# A minibinder at the surface of the phosphodiesterase CpdA

The target was the 3',5'-cyclic adenosine monophosphate phosphodiesterase CpdA from Thermaceae.

Target sequence: MLAAYRFGISRYQRPLQGLTRPLRVAQLSDLHLGFWIQKGSLEAWIRATNAEAPELVVITGDLTDSSRPHQVLPALPVLGQLLAPLGVWAVWGNHDYRFNGYRIKERVEGVPPPRTFLSAFDPPQKVPMYPPEALAARLQEVGVEVLRNRGVSLREDLFLAGVDDLWHGEPDVVAAFRGAPPQSARLLLAHNPDYLYQVAQAAQRPSFTLCGHTHGGQIVLGGYGPVFTSSQYGQKFAQGFVEDPVPAFVSRGLGVSSAPLRYRCDAELVIFEFVPL

Starting minibinder: MLKSYDILSQIFLEYDEDGRLIEELYIEYDKNGRVLFERLTEFDENGEIASRAEIFYDTVEEN

Structure prediction before any mutation:
């Protein structure tokens, strides 16, 4: 069963420190546009998102699944159909760095290069790469702005920031919040929840962090739990609300990676009704 | 101690291969995260409601 044709919408209400009035945010994550996930699935997700009338849409990385631009580029204009008065903002995931091949900055001794067609089973490894600037330009043309260790004031009470990918970029939460007003809510986008331990060490923490990456383990076995999290911390960041090391939410994502299936781990679109304290 | 979040509702959507919506399951929750109400809607090929079932849960019992 292809999860791209079945998904859920979960609506949560949560206080967000620094807000002075309510904020509705839609979180999409891990779209993995490419061989398995194409234009039709994206259109269904966008219709559902627009029906919720969010003020802000965020995409928490892995917009693309493939290093084959011909499979991705035809779907990008559909993202332009997202409606959000405060805009559509994204961060990179590790798959987005692979959009136009493996553009490695430097070889890490003893670390093999990533494999292009079996990467789902490779150990997570830090391999610095050049950012996918061509993909960023194409996303900007359709109204999607990518944040790499930077942020933006969207309201008098809201500063949105995004950090670079943990595996292939260089995330920097301090840089991401540079210039944030001290009284504003600080909402952070971080694709890989393993970065949350570094977020916890920052002098000022975000009010809340939105993550993806793990796909909820994609396949969940009774007794064992989530199987394919791609996290150094096992099942801890598989999905949902977490409080340790800092308050965050990890989306199960909308797409699939490596294989076209999900088991007991439905694709999700998340709606946050953030409210003042 | 304040609760970190409340779940308000969930919707589960199923589409056919032509992109048509064929099923919607709506679930509404009370302040304790317990199900208050469920609605299952099935749609025909014209997008019209083919069937709808609703279940209301009694919240007097606080288990």
């Amino acid at each position: 069963m292809l999860a791209a044709y079945r998904f859920g919408i979960s609506r949560y209400q949560r206080p967000l420190q620094g807000l002075t009035r309510p904020l509705r945010v839609a979180q999409l994550s891990d779209l993995h546009l490419g061989f398995w996930i194409q234009k039709g699935s994206l259109e269904a997700w966008i219709r559902a998102t627009n029906a919720e009338a969010p003020e802000l849409v965020v995409i928490t990385g892995d917009l693309t699944d493939s290093s084959r631009p011909h499979q991705v580029l035809p779907a990008l204009p559909v993202l332009g159909q997202l409606l959000a008065p405060l805009g559509v903002w994204a961060v990179w995931g590790n798959h987005d760095y692979r959009f136009n091949g493996y553009r490695i900055k430097e070889r890490v001794e003893g670390v093999p290069p990533p494999r292009t067609f079996l990467s789902a089973f490779d150990p997570p490894q830090k391999v610095p790469m050049y950012p996918p600037e061509a993909l960023a330009a194409r996303l900007q043309e359709v109204g999607v702005e990518v944040l790499r260790n930077r942020g933006v004031s969207l309201r008098e009470d809201l500063f949105l920031a995004g950090v670079d990918d943990l595996w292939h970029g260089e995330p920097d939460v301090v840089a991401a919040f540079r210039g944030a007003p001290p009284q504003s809510a600080r909402l952070l986008l971080a694709h890989n929840p393993d970065y949350l331990y570094q977020v916890a060490q920052a002098a000022q923490r975000p009010s809340f962090t939105l993550c993806g990456h793990t796909h909820g383990g994609q396949i969940v076995l009774g007794g064992y739990g989530p199987v394919f999290t791609s996290s150094q911390y096992g099942q801890k960041f598989a999905q949902g609300f977490v409080e340790d090391p800092v308050p965050a939410f990890v989306s199960r994502g909308l797409g699939v990676s490596s294989a076209p299936l999900r088991y007991r781990c439905d694709a999700e679109l998340v709606i946050f009704e953030f409210v003042p304290l | 101690m304040l609760k970190s979040y409340d779940i308000l509702s969930q919707i589960f959507l199923e589409y056919d291969e032509d992109g048509r919506l064929i099923e919607e399951l709506y679930i509404e929750y009370d302040k304790n995260g317990r199900v208050l109400f469920e609605r299952l809607t099935e749609f025909d090929e014209n997008g019209e409601i083919a069937s709808r079932a609703e279940i209301f849960y009694d919240t007097v019992e606080e288990n």

All structures, and the effects of all edits, were inferred from computed predictions rather than measured.

## The binder's first strand

The first mutant, I11V+E14L, was compared with the starting design as baseline. The binder's Ile11 shared a backbone hydrogen bond with the target's Ile9 and lay against it, while Glu14 only grazed the target's Tyr5 and Arg6. Predicted affinity decreased sharply, and the binder could no longer be placed reliably. Valine may have covered Ile9 less well, or leucine may have been a poor neighbour for the charged Arg6, but the two effects could not be separated.

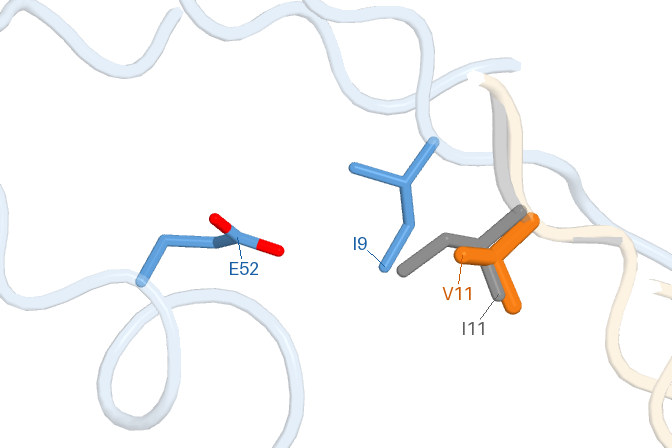
I11V near Ile9 and Glu52 of the target, with the old side chain in gray, the new one in orange and target residues in blue. In every panel, a dashed line is a polar contact in that particular model; some don't hold up in repeat predictions, and the text doesn't count them.

L8V shortened a binder leucine that touched the target's Arg11, Tyr12, Gln13 and Glu273 and made a backbone hydrogen bond to Arg11. The predicted effect was neutral, and the baseline stayed as it was. Valine kept the hydrogen bond and the packing against Arg11 and Tyr12, which suggested that the leucine's reach to Gln13 and Glu273 added little.

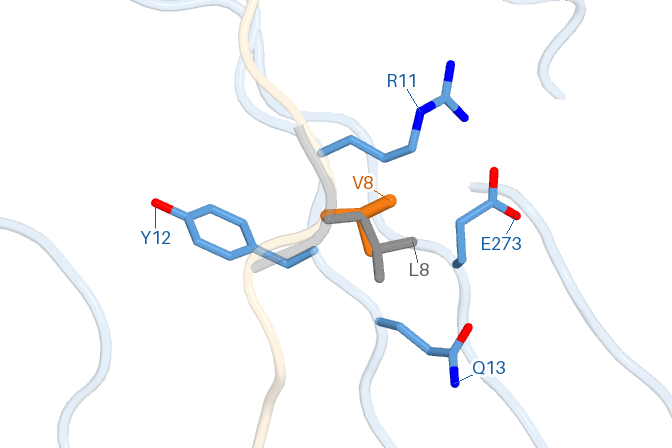
L8V beside the target's Arg11, Tyr12, Gln13 and Glu273.

Next, I7W put a broad aromatic side chain where the binder's Ile7 rested on the target's Tyr12. The modelled interface deteriorated severely, leaving no well-defined binding arrangement. Isoleucine is compact and branched close to the backbone, a shape suited to strands, and the much larger indole may have been hard to accommodate here.

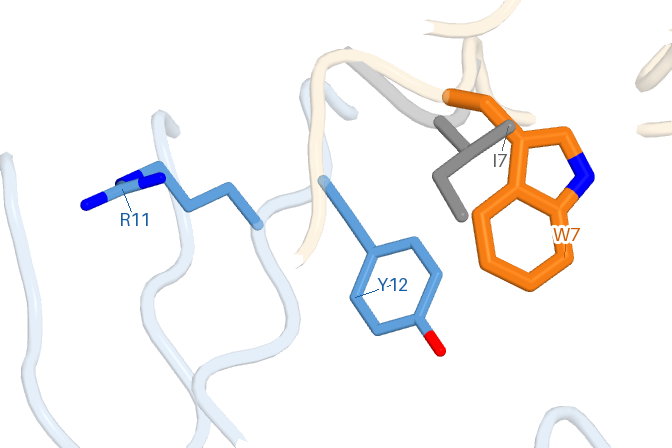
I7W beside the target's Arg11 and Tyr12.

F12K+E14W replaced the binder's Phe12, which lay over the target's Gly8, and Glu14, at the fringe of the target's Tyr5 and Arg6. The pair was predicted to weaken binding, and the mutant's position on the target became uncertain. Glycine has no side chain, so a ring from a neighbouring strand can settle over its backbone. A flexible, charged lysine would probably provide poorer cover, although the tryptophan could also have been responsible.

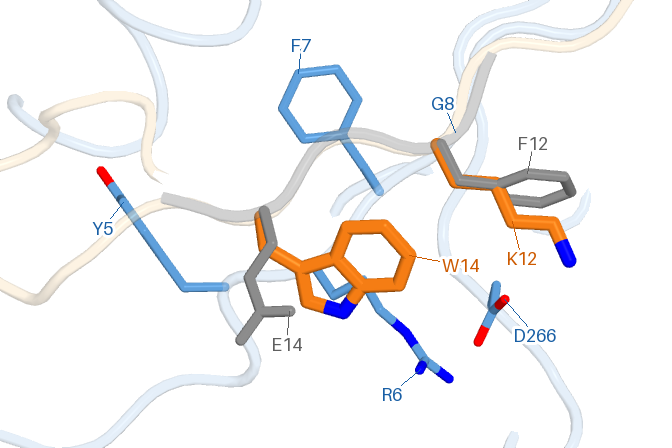
F12K+E14W with the target's Tyr5, Arg6, Phe7, Gly8 and Asp266.

## Opposite the target's Phe7 and Ile9

F12Y+Y15D added a hydroxyl to the ring over the target's Gly8 and exchanged the binder's Tyr15 for aspartate. That tyrosine had leaned on the target's Phe7 and Ala44, with a backbone hydrogen bond to the target's Tyr5. The predicted effect was strongly negative, and no dependable model of the complex emerged. Placing a short, charged group against a nonpolar patch was a plausible cause, though neither edit was tested alone.

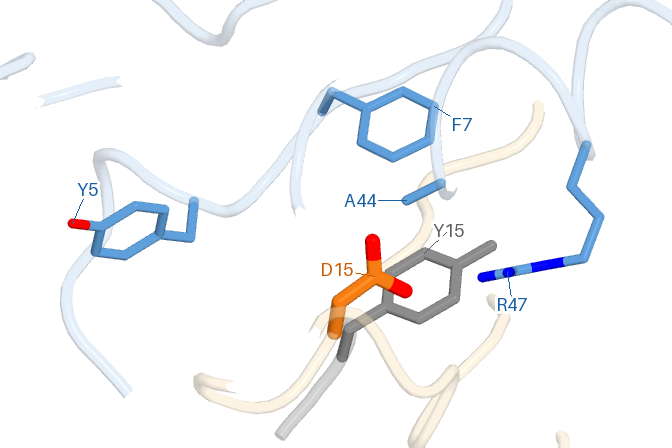
Y15D with the target's Tyr5, Phe7, Ala44 and Arg47.

The binder's Leu13 met the target's Phe7 through both packing and a backbone hydrogen bond, and L13Q gave it a polar side chain of similar size. This single edit was expected to hurt greatly. The binder lost its defined placement, even though glutamine has the same backbone groups to offer. The strand pairing therefore seemed to need the support of a nonpolar side chain against Phe7.

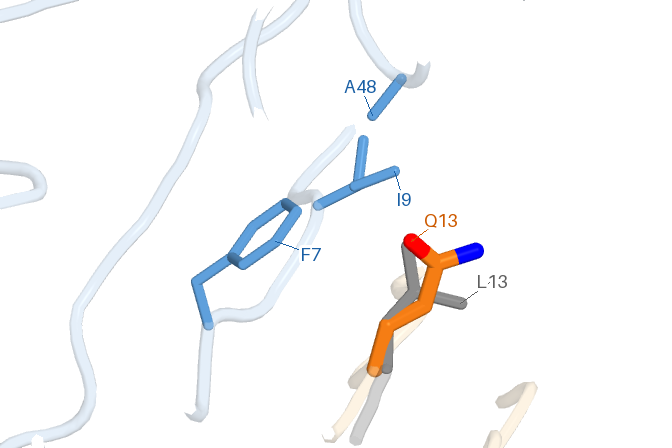
L13Q near the target's Phe7, Ile9 and Ala48.

I11T introduced a hydroxyl where the binder's Ile11 paired with and lay against the target's Ile9. Predicted affinity increased greatly, and this mutant became the baseline. Thr11 preserved both contacts with Ile9 and added a hydrogen bond to the target's Arg11. Threonine has the same strand-friendly branching as isoleucine, so it probably suited a site bordered by one nonpolar and one charged residue. Valine, tried earlier alongside E14L, has nearly the same shape but no hydroxyl for such a bond.

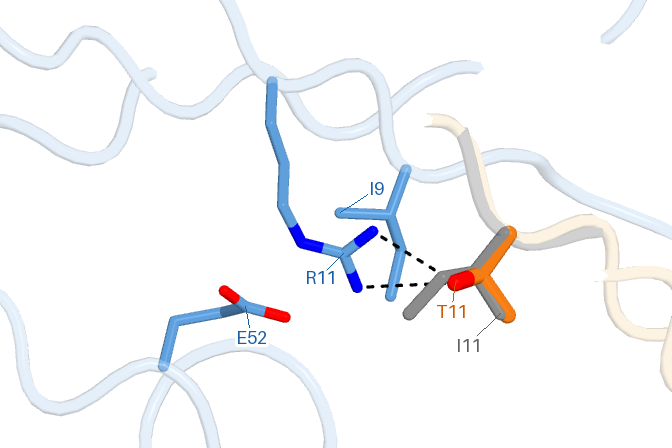
I11T with the target's Ile9, Arg11 and Glu52.

## The strand and the loop leading into it

With Thr11 in place, Y5F+Y15F removed the hydroxyls from two binder tyrosines. Tyr5, in the opening loop, nestled among the target's Tyr12, Arg14 and Phe241, while Tyr15 touched the target's Phe7 and Ala44. The modelled interface deteriorated. Phe5 retained all its partners, and Phe15 kept its backbone bond and its contact with Phe7 but leaned on the target's Tyr5 instead of Ala44. That shift may have mattered, but the contacts did not establish which hydroxyl was missed.

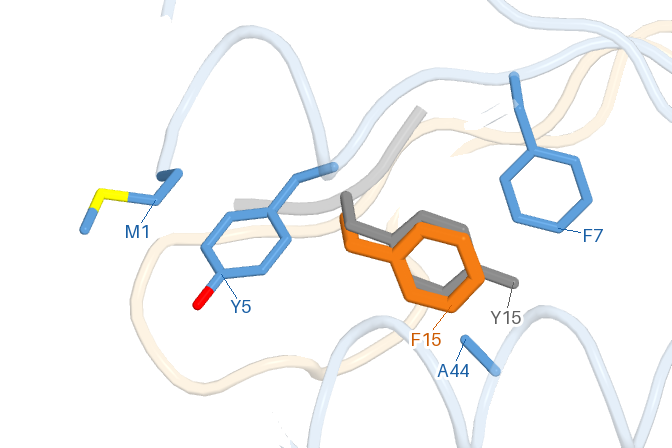
Y15F with the target's Met1, Tyr5, Phe7 and Ala44.

Y5E changed only the binder's loop tyrosine, setting a negative charge where the ring had met the target's Tyr12, Arg14 and Phe241. Predicted affinity decreased. Glutamate held on to Phe241 alone and formed no salt bridge with Arg14. Arginine's flat head group and long stem can serve as a packing surface, and this site appeared to prefer an aromatic ring to an opposite charge.

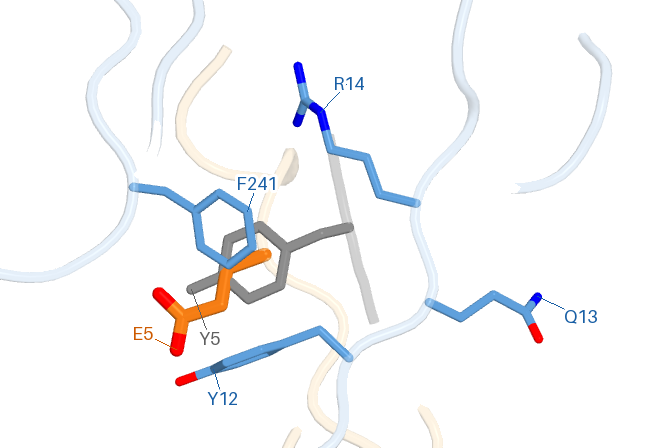
Y5E among the target's Tyr12, Gln13, Arg14 and Phe241.

L13F+E14M altered adjacent residues of the binder's strand. Leu13 lay against the target's Phe7, and in this baseline Glu14 both packed against the target's Arg6 and formed a salt bridge with it. The mutant was predicted to weaken binding substantially. Met14 still touched Arg6 but could not pair with its charge. Phe13 kept its contacts with Phe7 and also reached the target's Ile9, while the binder's Thr11 lost its own packing there. The larger ring may have displaced a useful neighbour, and the missing salt bridge may also have been costly.

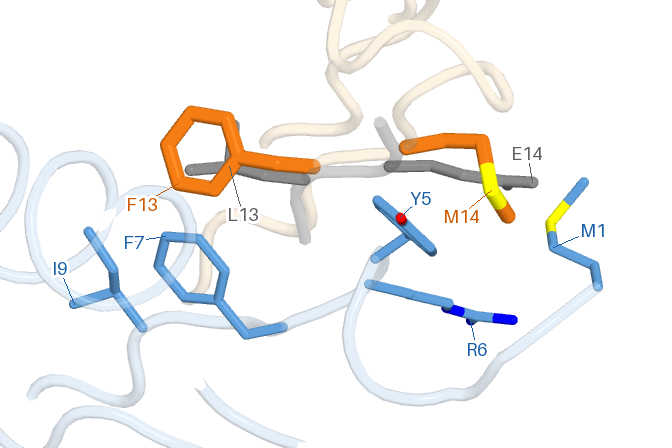
L13F+E14M with the target's Tyr5, Arg6, Phe7 and Ile9.

T11I+L13W restored isoleucine in place of the threonine that contacted the target's Ile9 and Arg11, and enlarged the binder residue facing the target's Phe7. Predicted affinity decreased steeply, and no trustworthy binding geometry remained. Undoing I11T removed the hydroxyl available to Arg11 and could explain much of the loss. Since the starting design had docked with Ile11, however, the bulk of Trp13 probably contributed too.

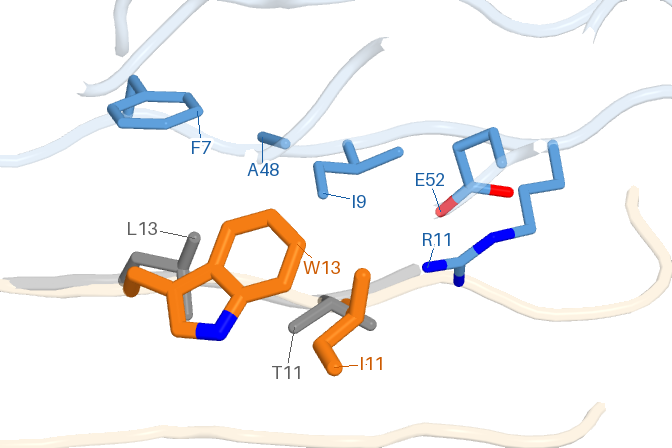
T11I+L13W laid onto the earlier design's pose, with the target's Phe7, Ile9, Arg11, Ala48 and Glu52.

In I7P+L8I, the edits fell on the binder's Ile7, which touched the target's Tyr12, and Leu8, which now touched the target's Arg11, Tyr12 and Gln13. The predicted effect was negative. Pro7 still met Tyr12, whereas Ile8 kept only Arg11 and Gln13. The disturbance also spread along the binder: Ser4 lost a hydrogen bond to the target's Glu243, Tyr5 left Tyr12, and Asp6 lost its backbone bond to Gln13. This pattern was consistent with proline distorting the start of the strand, although a role for L8I could not be excluded.

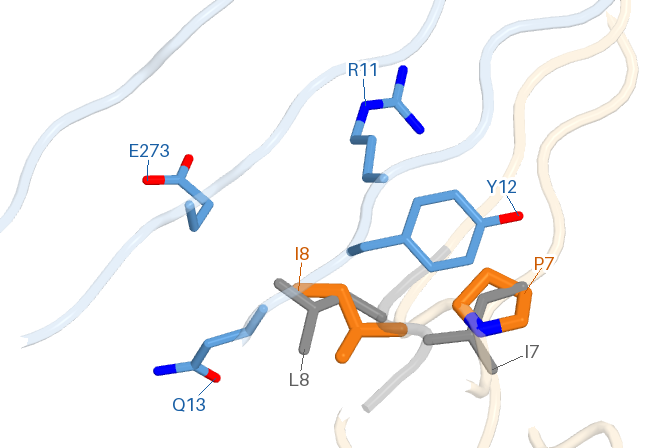
I7P+L8I beside the target's Arg11, Tyr12, Gln13 and Glu273.

## Both ends of the strand

D6S+G19F involved the binder's Asp6, whose backbone bonded to the target's Gln13, and Gly19, a loop residue beyond the strand with no consistent target contact. The modelled interface improved, and both edits joined I11T in the baseline. Ser6 maintained the backbone bond, while Phe19 settled against the target's Tyr5, Gly40 and Ser41. Extending the interface with a ring over two small helix residues was the more visible explanation, but removing the aspartate's charge might also have helped.

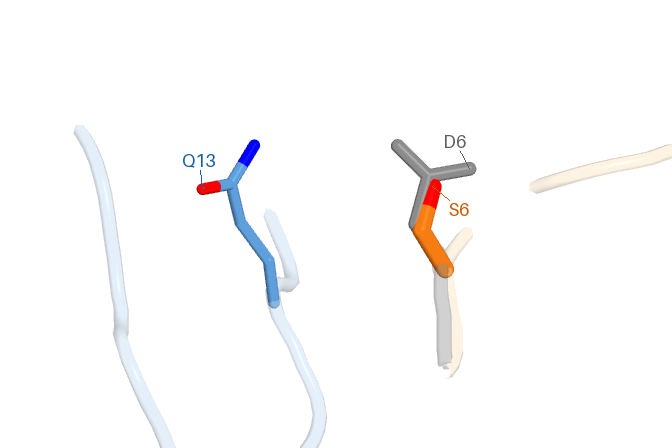
D6S beside the target's Gln13.

Y5W+E17P changed a residue in each flanking loop. The binder's Tyr5 sat among the target's Tyr12, Arg14 and Phe241, and Glu17 only brushed the target's Tyr5. The mutant was predicted to strengthen binding and became the baseline. Trp5 had the same partners as the tyrosine, and Pro17 remained at the margin, so the contacts alone did not explain the gain. The indole may have covered its site more fully, or proline may have stiffened the loop carrying the binder's Phe19.

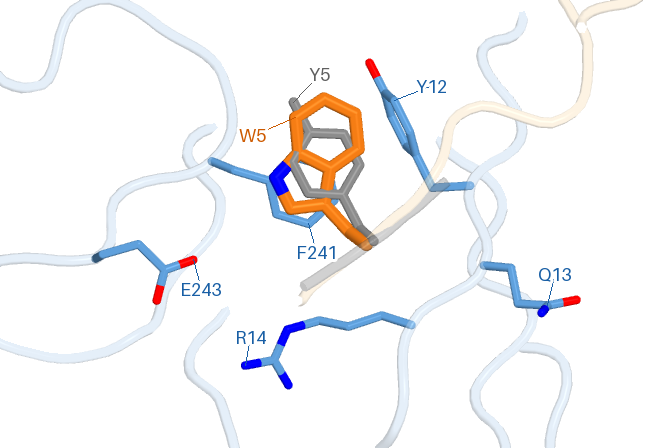
Y5W among the target's Tyr12, Gln13, Arg14, Phe241 and Glu243.

S4D+Y15G replaced the binder's Ser4, by now only lightly in touch with the target's Arg14, Pro15 and Glu243, and Tyr15, still seated on the target's Phe7 and Ala44. These edits were expected to hurt severely, and the binder had no settled position in the prediction. Glycine removed the ring and probably loosened the end of the strand, echoing the earlier mutant containing Y15D. Repulsion between the new aspartate and Glu243 was another possibility.

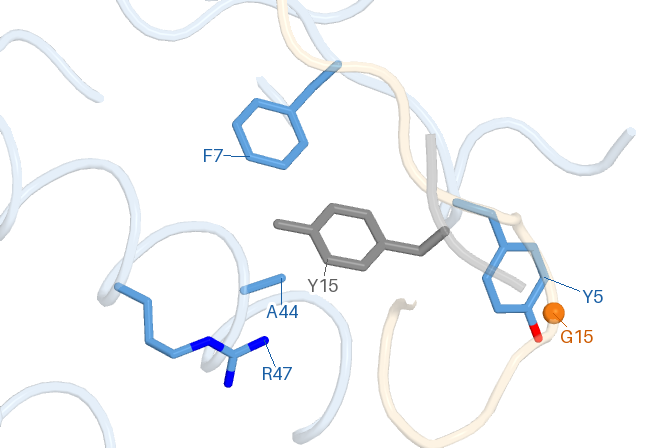
Y15G laid onto the earlier design's pose, with the target's Tyr5, Phe7, Ala44 and Arg47.

I7W+F19Y enlarged the binder residue on the target's Tyr12 and added a hydroxyl to the ring against the target's Tyr5, Gly40 and Ser41. Predicted affinity decreased. Tyr19 kept the same partners, but Trp7 spread from Tyr12 onto the target's Ser10, where the binder's Gln10 lost its packing. Because I7W alone had been unfavorable in the starting design, crowding by tryptophan was the likelier cause, and the effect of F19Y remained unresolved.

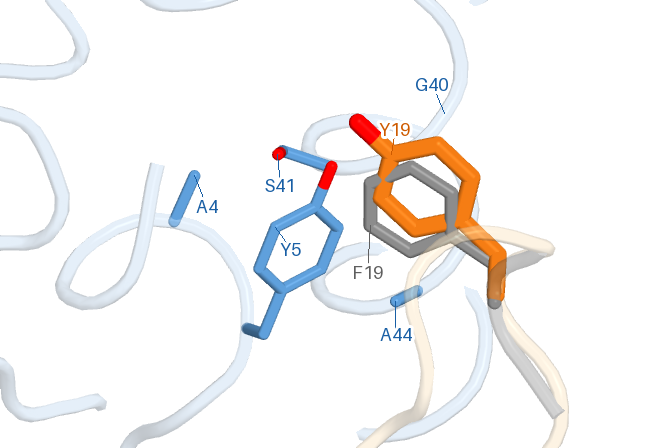
F19Y with the target's Ala4, Tyr5, Gly40, Ser41 and Ala44.

I7V+L13A trimmed two binder side chains, Ile7 against the target's Tyr12 and Leu13 against its Phe7. The modelled interface deteriorated markedly. Val7 still reached Tyr12, whereas Ala13 kept the backbone bond to Phe7 but no longer packed against it. Together with L13Q, this pointed to the loss of nonpolar contact at position 13, though the smaller valine may have added to the cost.

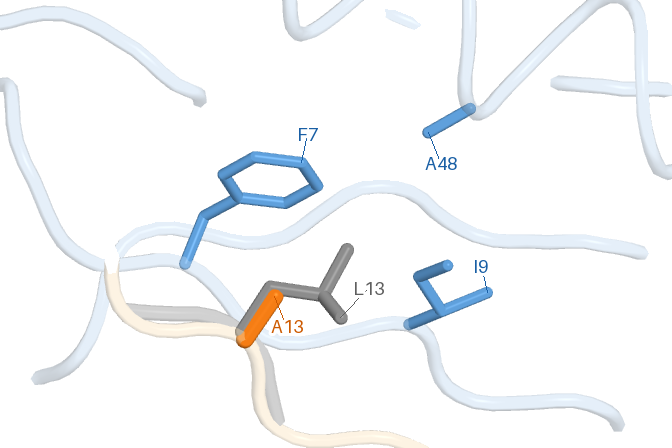
L13A near the target's Phe7, Ile9 and Ala48.

## The interface as a whole

The best design combined I11T, D6S+G19F and Y5W+E17P. Its predicted affinity was far higher than that of the starting design, and its interface was modelled with confidence.

Final sequence: MLKSWSILSQTFLEYDPDFRLIEELYIEYDKNGRVLFERLTEFDENGEIASRAEIFYDTVEEN

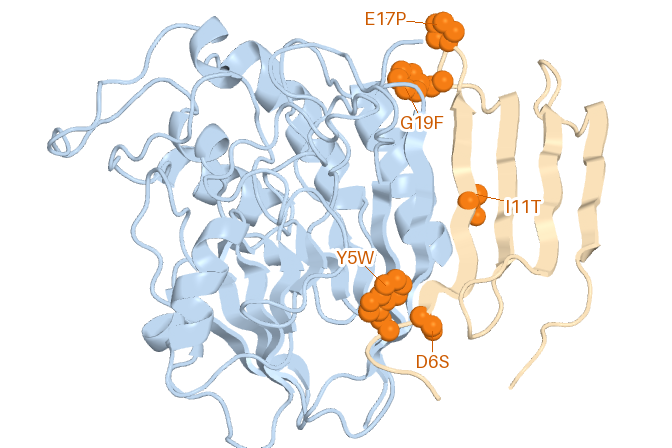
The whole final complex, with the target in pale blue, the binder in pale orange and side chains that differ from the start as orange spheres.

The predictions favored a binder strand paired along the target from Tyr5 to Gln13, through backbone hydrogen bonds at binder positions 6, 8, 9, 11, 13 and 15. The clearest side-chain preferences were threonine at 11, touching the target's Ile9 while bonding to its Arg11, and a medium-sized nonpolar leucine at 13 against its Phe7. Compact isoleucine suited position 7, and position 8 accepted leucine or valine. Evidence from paired edits also supported keeping phenylalanine at 12 over the target's Gly8, glutamate at 14 beside its Arg6, and tyrosine at 15 against its Phe7 and Ala44.

In the flanking loops, the predictions favored aromatic rings: one at position 5 among the target's Tyr12, Arg14 and Phe241, and one at 19 against its Tyr5, Gly40 and Ser41. The binder's Trp5 and Phe19 filled these roles, though they shared their gains with Pro17 and Ser6, respectively. The models argued against glutamate at 5, tryptophan at 7 and glutamine at 13. With less certainty, because other edits came along, they also disfavored proline at 7, a much smaller or larger residue at 13, and removal of the ring at 12 or 15.